Designing an antibody against TusD

Our target is TusD from Pseudomonadota, a subunit of a bacterial sulfurtransferase complex. The site we are looking at combines a largely hydrophobic stretch of helix, nonpolar side chains on nearby strands, and a scattering of polar and charged groups. The binder is an antibody Fv. Everything said here about structures and binding comes from computed predictions, not from measurement.

Here is the target: MIYSLLVMSPPASGSSAATAARFAQALIEAGHSIRRVFFLDEGVTCASSLAVFPQDESSGLQAWVDLAERHGVDLVLCVSSALRYGMLDNTEAERHERPCASIHPRFTISGLGQLVDATATSDRLVTFGG

And here is the starting antibody: VH: QVQLQESGPGLVKPSETLSLTCTVSGFSRRNLFIHWVRQAPGKGLEWLGVILLFSYPFYNTPFTSRLTISVDTSKNQFSLKLSSVTAADTAVYYCARSATYGLDHWGQGTLVTVSS VL: EIVLTQSPDFQSVTPKEKVTITCRASQSVSEDLHWYQQKPDQSPKLLIKHASELASGIPSRFSGSGSGTDFTLTINSLEAEDAATYYCQQDYNSPETFGQGTKLEIK

Structure prediction before any mutation:
């Protein structure tokens, strides 16, 4: 089956974002495919390459990066959420005159049309957080 | 096949709450994004807001204090409520669905007149 | 908020002519710009989605181009039923916004 995921909870609070990454890996291992993972609201902070977590916690960033690198999973941040939470790629950092990008390059920033497309072209949409 | 239909009172008194319903029929579960757009007589289109996944509304900035977009999932009905209306809120109100990109299905619109 | 400015506001055109309408965004919207046609007393109708993709059932005389801040709607050989008001719309960033509209009239 073709899945898309919507992630709205940050890695910094609760376990929902980590659960989403584990669920995505399990889908692939079960022979399903992932059309897109769309990050909204505080979920966009999953993309932060700059966040620092206590030694007894994991950000989950590498899990998302592994999904993108190993399985070609499309990782998309909502642009308005990304801007609000300081989650910038090079283009948005330059346009808003910020010193540097703050997200891992495996994430892309785009509009809500990417979530609409994901729902229209997937068999299932699974939501985490909110 | 997908059809949207707006309904509600055509006349609302100033300072009261405008309340509209959008009924969606023939939809697949992919109708997760319902928008509200209005058009004052002789004017352009104004986006009011959207509700995602039957739960997550987003509003145009000037309306955040007056506008509520909601859904009754038991009735497949999407609601718009605009409080404290004035004559400036006189418009045709549309509900619309986005599919892959853009608003590909629109209701026929309903005129709401705010008059004392 | 992203302001969309259309040109021209009005245009009186002869059938069979090529018509070009522009939409300029106050900041980049990538390709997340859509075009609508609205005839008098009718709901808007999606013409072009995602800058250049023809919507279902739309005649091939309509086309769209552009990305970033500068977008164009073209009607290659105008027909009488194309007399309408045309709007661009972006959904790149919240709030979503429409251009002010371009009214085409037949001479």
């Amino acid at each position: 089956m073709i899945y898309s995921l919507l992630v709205m909870s940050p890695p910094a609070s609760g376990s929902s974002a980590a659960t989403a990454a584990r669920f995505a890996q399990a889908l692939i291992e079960a022979g399903h495919s992932i059309r897109r993972v769309f990050f909204l609201d505080e979920g966009v902070t999953c993309a932060s390459s700059l966040a620092v977590f206590p030694q007894d916690e994991s950000s989950g960033l590498q899990a998302w990066v592994d999904l993108a690198e190993r399985h070609g999973v499309d990782l998309v941040l909502c642009v308005s959420s990304a801007l609000r939470y300081g989650m910038l790629d090079n283009t948005e950092a330059e346009r808003h005159e910020r010193p540097c990008a703050s997200i891992h390059p495996r994430f892309t920033i785009s509009g809500l049309g990417q979530l609409v497309d994901a729902t229209a072209t997937s068999d299932r949409l699974v939501t985490f957080g909110g | 096949q997908v059809q949207l239909q707006e309904s509600g009172p055509g006349l609302v008194k100033p300072s009261e709450t405008l309340s509209l319903t959008c009924t969606v029929s023939g939809f697949s579960r992919r109708n997760l994004f319902i928008h509200w757009v209005r058009q004052a007589p002789g004017k352009g289109l104004e986006w009011l807001g959207v509700i995602l996944l039957f739960s997550y509304p987003f509003y145009n900035t000037p309306f955040t204090s007056r506008l509520t977009i909601s859904v009754d999932t038991s009735k497949n009905q999407f609601s718009l409520k605009l409080s404290s209306v004035t004559a400036a809120d006189t418009a045709v109100y549309y509900c619309a669905r986005s599919a892959t990109y853009g608003l590909d299905h629109w209701g026929q619109g309903t005129l709401v007149t705010v008059s004392s | 908020e992203i302001v969309l400015t259309q040109s021209p506001d009005f245009q009186s055109v002869t059938p069979k002519e090529k018509v070009t309408i522009t939409c300029r965004a106050s900041q980049s919207v990538s390709e997340d710009l859509h075009w609508y046609q609205q005839k008098p007393d009718q709901s808007p109708k999606l013409l072009i989605k995602h800058a250049s993709e023809l919507a279902s059932g739309i005649p091939s005389r309509f086309s769209g181009s552009g990305s970033g801040t500068d977008f164009t709607l073209t009607i290659n050989s105008l027909e009488a039923e194309d007399a309408a008001t045309y709007y661009c719309q972006q959904d790149y960033n919240s709030p979503e916004t429409f251009g002010q509209g371009t009214k085409l009239e037949i001479k």

Numbering runs sequentially along each chain, with no antibody scheme. At the start, heavy-chain Phe33 lies against Leu115, Val116 and Thr119 on the target's helix, and heavy-chain Leu52 and Tyr101 touch that helix too. Heavy-chain Leu53, Tyr56 and Phe58 meet target Leu125, Met8 and Leu40, while heavy-chain Arg30 hydrogen-bonds to the target's backbone. The light chain reaches target Val79, Ser80, Glu92 and Arg95. Each round modifies the best design so far, which we will call the reference.

We begin with heavy-chain T100Y, which is predicted to make a poorer binder than the reference. The threonine, in CDR-H3, only grazes target Gly113, Val116, Asp117 and Ala120. With tyrosine, the complex cannot be placed reliably, so crowding by the larger ring is only a guess.

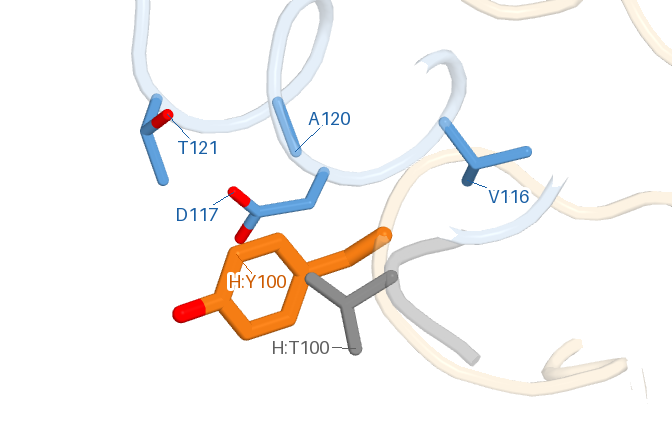
Heavy-chain T100Y near target Val116, Asp117 and Ala120, with the old side chain gray, the new one orange and target residues blue. Here and below, any dashes link polar atoms that lie close in one sampled model; some don't hold up in repeat predictions, and the text doesn't count them.

Next, binding is evaluated for heavy-chain F33K with light-chain Q27D, which together hurt predicted binding. The phenylalanine covered the helix, and the glutamine touched and hydrogen-bonded to target Arg95. No trustworthy arrangement emerges for the variant. A lysine on a hydrophobic surface is plausibly costly, but we cannot separate the two changes.

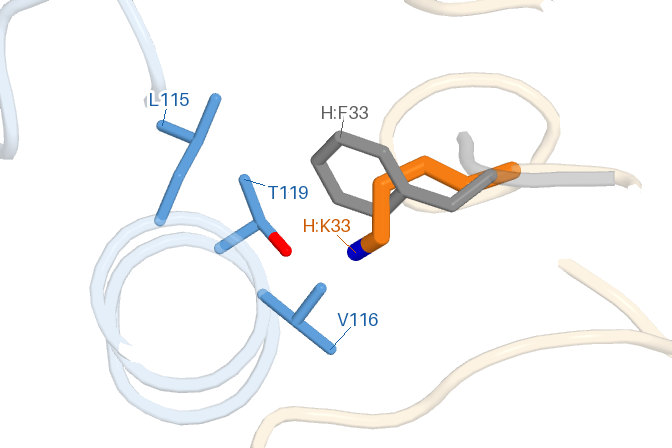
Heavy-chain F33K, laid onto the earlier design's pose, with target Leu115, Val116 and Thr119.

Heavy-chain T100F leaves the modelled hold on the target looser than the reference's. Again the threonine's light contacts give way to an uncertain pose. Since both aromatics fare worse, the trouble probably lies with the ring and not with tyrosine's hydroxyl.

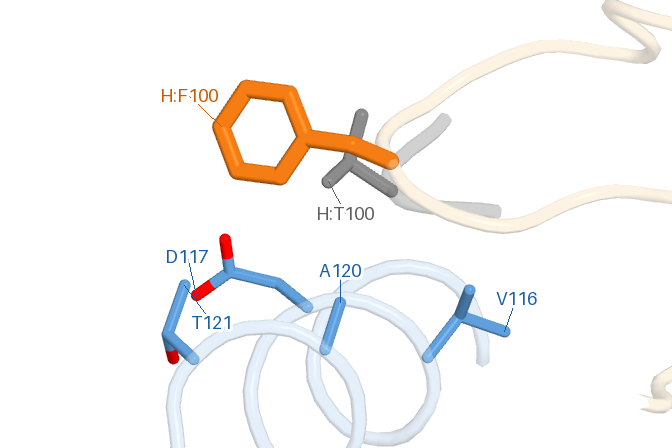
Heavy-chain T100F near target Val116, Asp117 and Ala120.

In round four, heavy-chain A99E is predicted to perform far better than the reference, and takes its place. Glutamate, like alanine, only brushes target Val116 and Ala120, and light-chain Gln27 even loses its hydrogen bond to target Arg95. The contacts do not explain this gain.

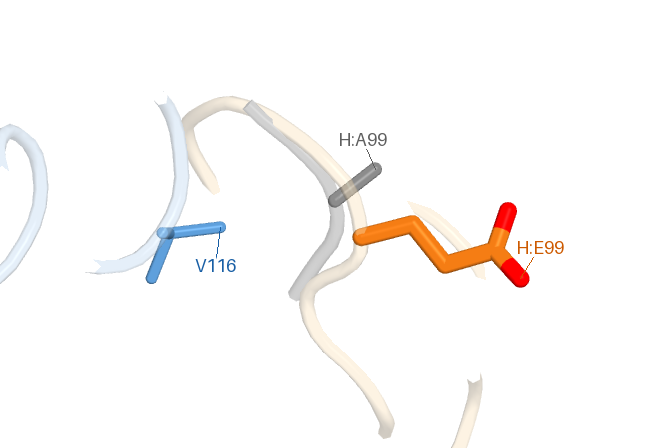
Heavy-chain A99E beside target Val116.

The heavy-chain Y56L variant is computed to be a worse binder than the reference. Both side chains rest on target Met8. Elsewhere, heavy-chain Arg30 gains a hydrogen bond to the backbone of target Ser122, while heavy-chain Leu32 comes off target Thr119. Perhaps the broad ring fills this spot better than a branched chain does.

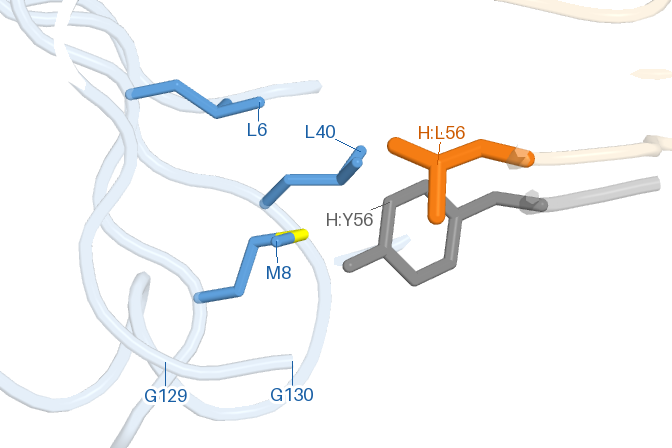
Heavy-chain Y56L among target Leu6, Met8, Leu40 and Gly130.

Heavy-chain E99G with light-chain S52T is predicted to give a poorer binder. Glycine keeps only a faint touch on target Val116, and light-chain position 52 makes no lasting contact either way. Heavy-chain Arg30 and Asn31 gain contacts, but heavy-chain Leu32 leaves target Thr119, and heavy-chain Tyr101 loses target Gly113 and its hydrogen bond to Gln114. A flexible glycine may unsettle CDR-H3, though it is not tested alone.

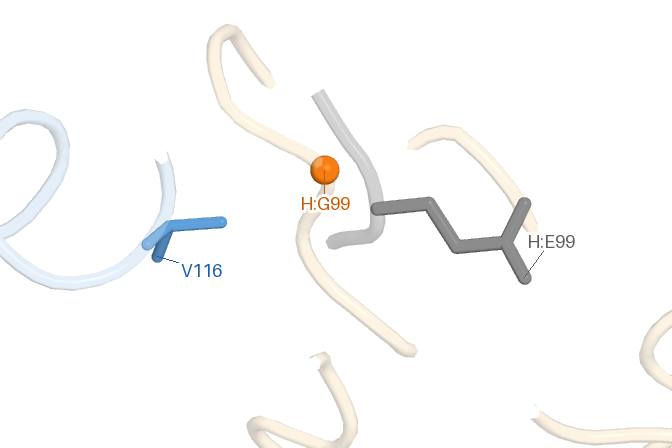
Heavy-chain E99G beside target Val116, with the old binder laid onto the new pose.

Now we evaluate light-chain N93L, which helps predicted binding and is carried forward. In the reference, asparagine lay against target Val79; leucine covers both Val79 and Ser80, and the backbone of light-chain Ser94 gains a hydrogen bond to that serine. A nonpolar side chain seems to suit the valine and seat the loop better.

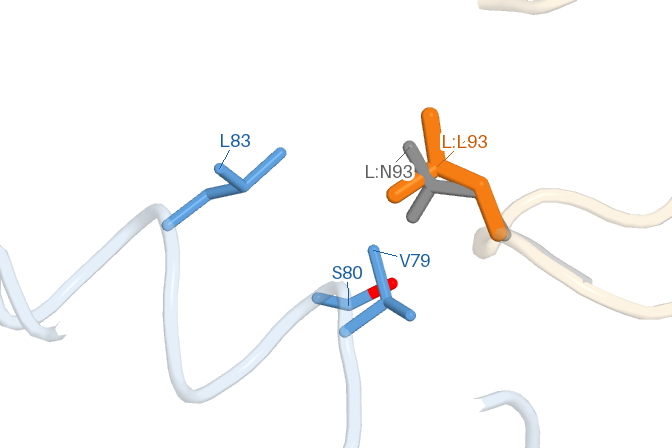
Light-chain N93L with target Val79, Ser80 and Leu83.

Heavy-chain F58Y with light-chain S28W leaves the modelled hold tighter, and both join the reference. Tyrosine keeps phenylalanine's contact with target Leu40 and adds packing and a hydrogen bond to Asp41, as its hydroxyl allows. Tryptophan lies against target Arg95, which serine hardly reached, and aromatic rings pair well with arginine. Either change, or both, could be responsible.

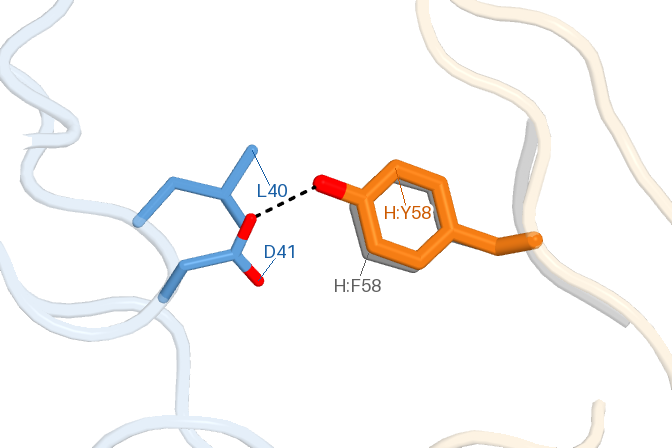
Heavy-chain F58Y with target Leu40 and Asp41.

In round nine, heavy-chain Y101P is expected to perform about on par with the reference. Tyrosine touched target Gly113 and Asp117; proline keeps only Gly113, while heavy-chain Ser98 picks up target Val116. The loss and gain may offset each other. Tyrosine stays.

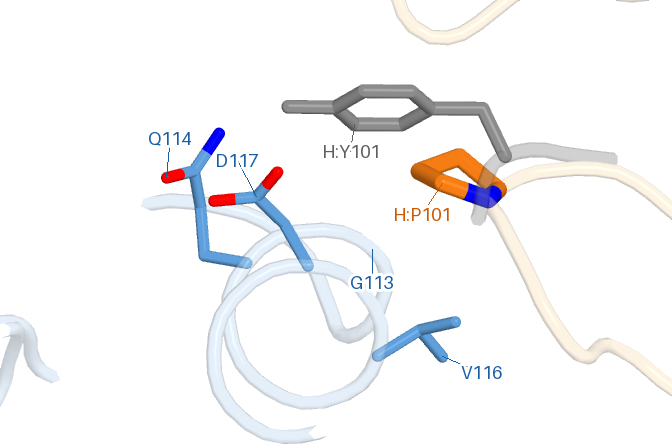
Heavy-chain Y101P with target Gly113, Gln114, Val116 and Asp117.

The light-chain D91L variant is computed to be a far worse binder. Aspartate skims target Gly111 and Leu112, leucine skims those and Gly113, and heavy-chain Leu32 loses target Thr119. Such small shifts hardly explain so large a drop; the aspartate may matter for the antibody's own loop structure.

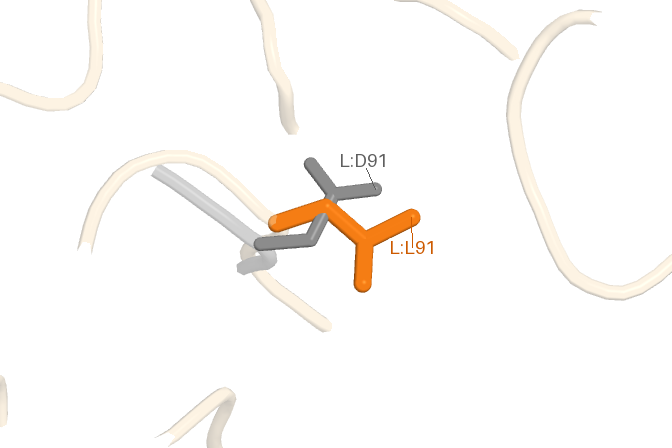
Light-chain D91L, with no target residue close enough to be drawn.

Heavy-chain R29N with light-chain L93G is predicted to leave a much poorer binder. In the reference, this arginine hydrogen-bonds to the backbone of target Thr119, Ser122 and Asp123, whereas the shorter asparagine finds no stable partner. Glycine gives up most of leucine's contact with target Val79 and Ser80, and heavy-chain Tyr56 loses target Gly130. Two footholds go at once, so we cannot apportion the damage.

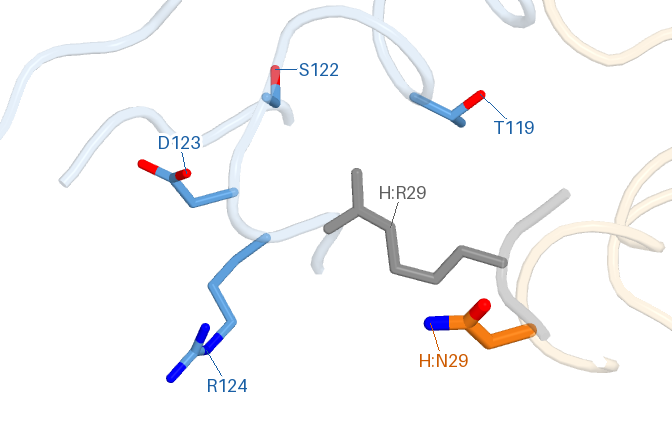
Heavy-chain R29N with target Thr119, Ser122, Asp123 and Arg124.

We then evaluate heavy-chain L52I with heavy-chain E99L, which neither clearly helps nor hurts predicted binding, so the reference stands. Leu52 sat against target Leu112, while isoleucine only grazes that residue, Leu40 and Leu115. Heavy-chain Arg29 also loses its bond to target Asp123. At heavy-chain position 99, leucine touches as lightly as glutamate did. Set beside alanine and glycine, this hints that size matters more than charge there, though the paired changes leave doubt.

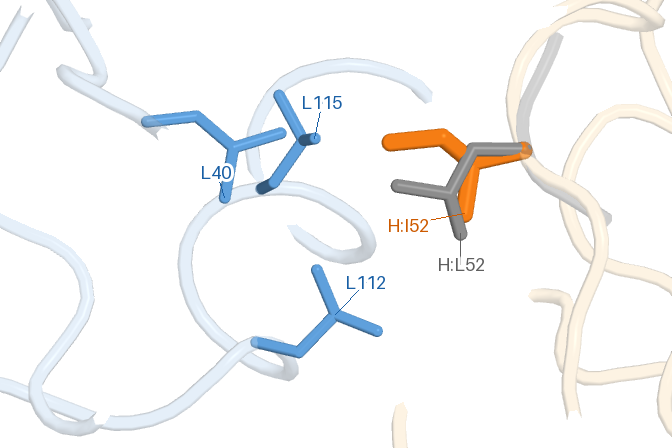
Heavy-chain L52I with target Leu40, Leu112 and Leu115.

Heavy-chain Y58R leaves the modelled hold about as it was, and is not kept. Tyrosine's packing on target Leu40 and Asp41, and its hydrogen bond, are traded for a salt bridge to Asp41. These look like comparable ways of engaging the same acid.

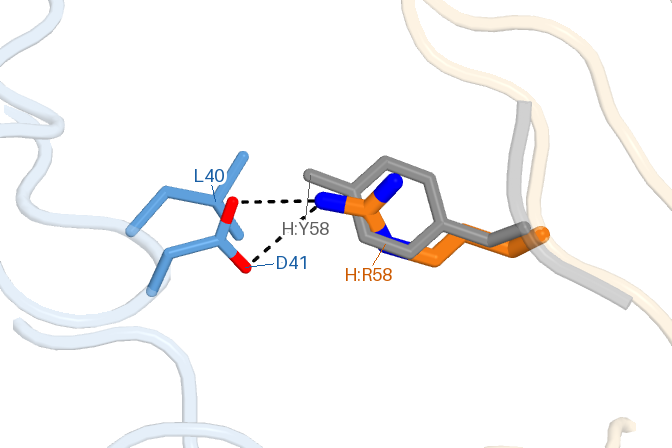
Heavy-chain Y58R with target Leu40 and Asp41.

The variant with heavy-chain Y101H and light-chain W28D is predicted to perform far worse than the reference. Histidine scarcely reaches target Gly113 and Asp117, where tyrosine packed, and aspartate replaces tryptophan's contact on target Arg95 with a salt bridge. Since proline was tolerated at heavy-chain position 101, we might suspect the lost tryptophan, as exposed salt bridges often yield little. But histidine could carry its own cost.

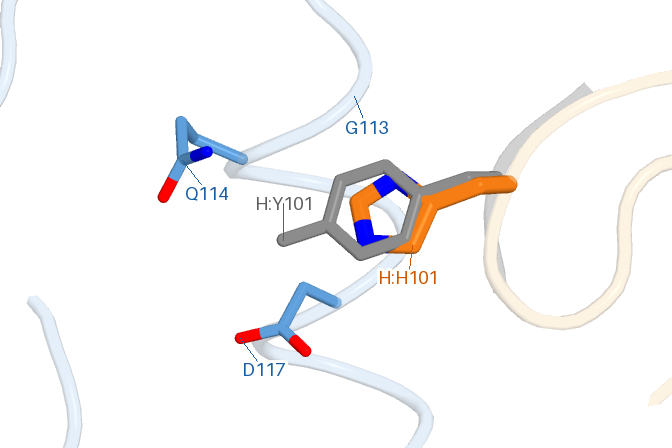
Heavy-chain Y101H with target Gly113, Gln114 and Asp117.

Heavy-chain L53D with light-chain D32S is computed to be a far worse binder. The leucine rested on target Leu125 and the light-chain aspartate brushed target Ser110 and Gly111; neither replacement keeps a steady contact. Heavy-chain Phe54 gains target Leu6, but heavy-chain Arg29, Leu32 and Leu52 lose their contacts with target Asp123, Thr119 and Leu112, respectively. A charge facing a hydrophobic strand is the likelier cause, although it is not isolated.

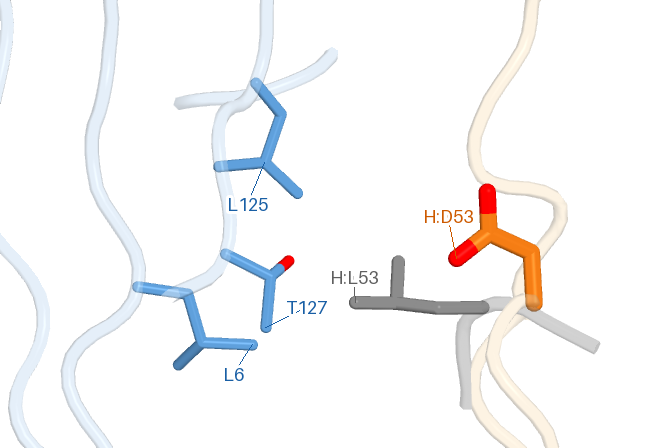
Heavy-chain L53D with target Leu6, Leu125 and Thr127.

The best design overall therefore carries heavy-chain A99E and F58Y with light-chain N93L and S28W. It is predicted to bind far better than the start, through a confidently modelled interface.

Here is its sequence: VH: QVQLQESGPGLVKPSETLSLTCTVSGFSRRNLFIHWVRQAPGKGLEWLGVILLFSYPYYNTPFTSRLTISVDTSKNQFSLKLSSVTAADTAVYYCARSETYGLDHWGQGTLVTVSS VL: EIVLTQSPDFQSVTPKEKVTITCRASQWVSEDLHWYQQKPDQSPKLLIKHASELASGIPSRFSGSGSGTDFTLTINSLEAEDAATYYCQQDYLSPETFGQGTKLEIK

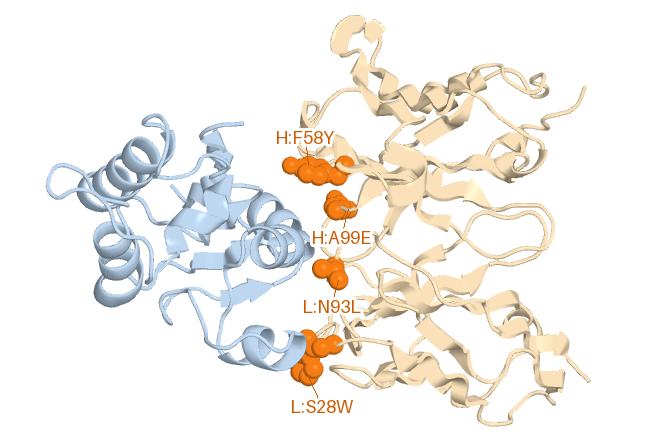
The whole final complex, with the target pale blue, the binder pale orange and side chains that differ from the start as orange spheres.

So what does TusD want from a binder? The predictions favor a hydrophobic heavy-chain core, with Phe33 and Leu52 on the target's helix, Leu53 on its Leu125, and a ring at position 56 on its Met8. Around that core, they favor heavy-chain Arg29 reaching the target's backbone, and tyrosine or arginine at heavy-chain 58 to engage target Asp41. From the light chain they favor leucine at 93 over target Val79 and Ser80, and probably tryptophan at 28 against target Arg95.

Lightly touching positions count too. The predictions favor keeping light-chain Asp91 and placing glutamate, or perhaps leucine, at heavy-chain 99. They argue against aromatic rings at heavy-chain 100 and, more tentatively because the changes came in pairs, against charges in the hydrophobic core and glycine at heavy-chain 99 or light-chain 93.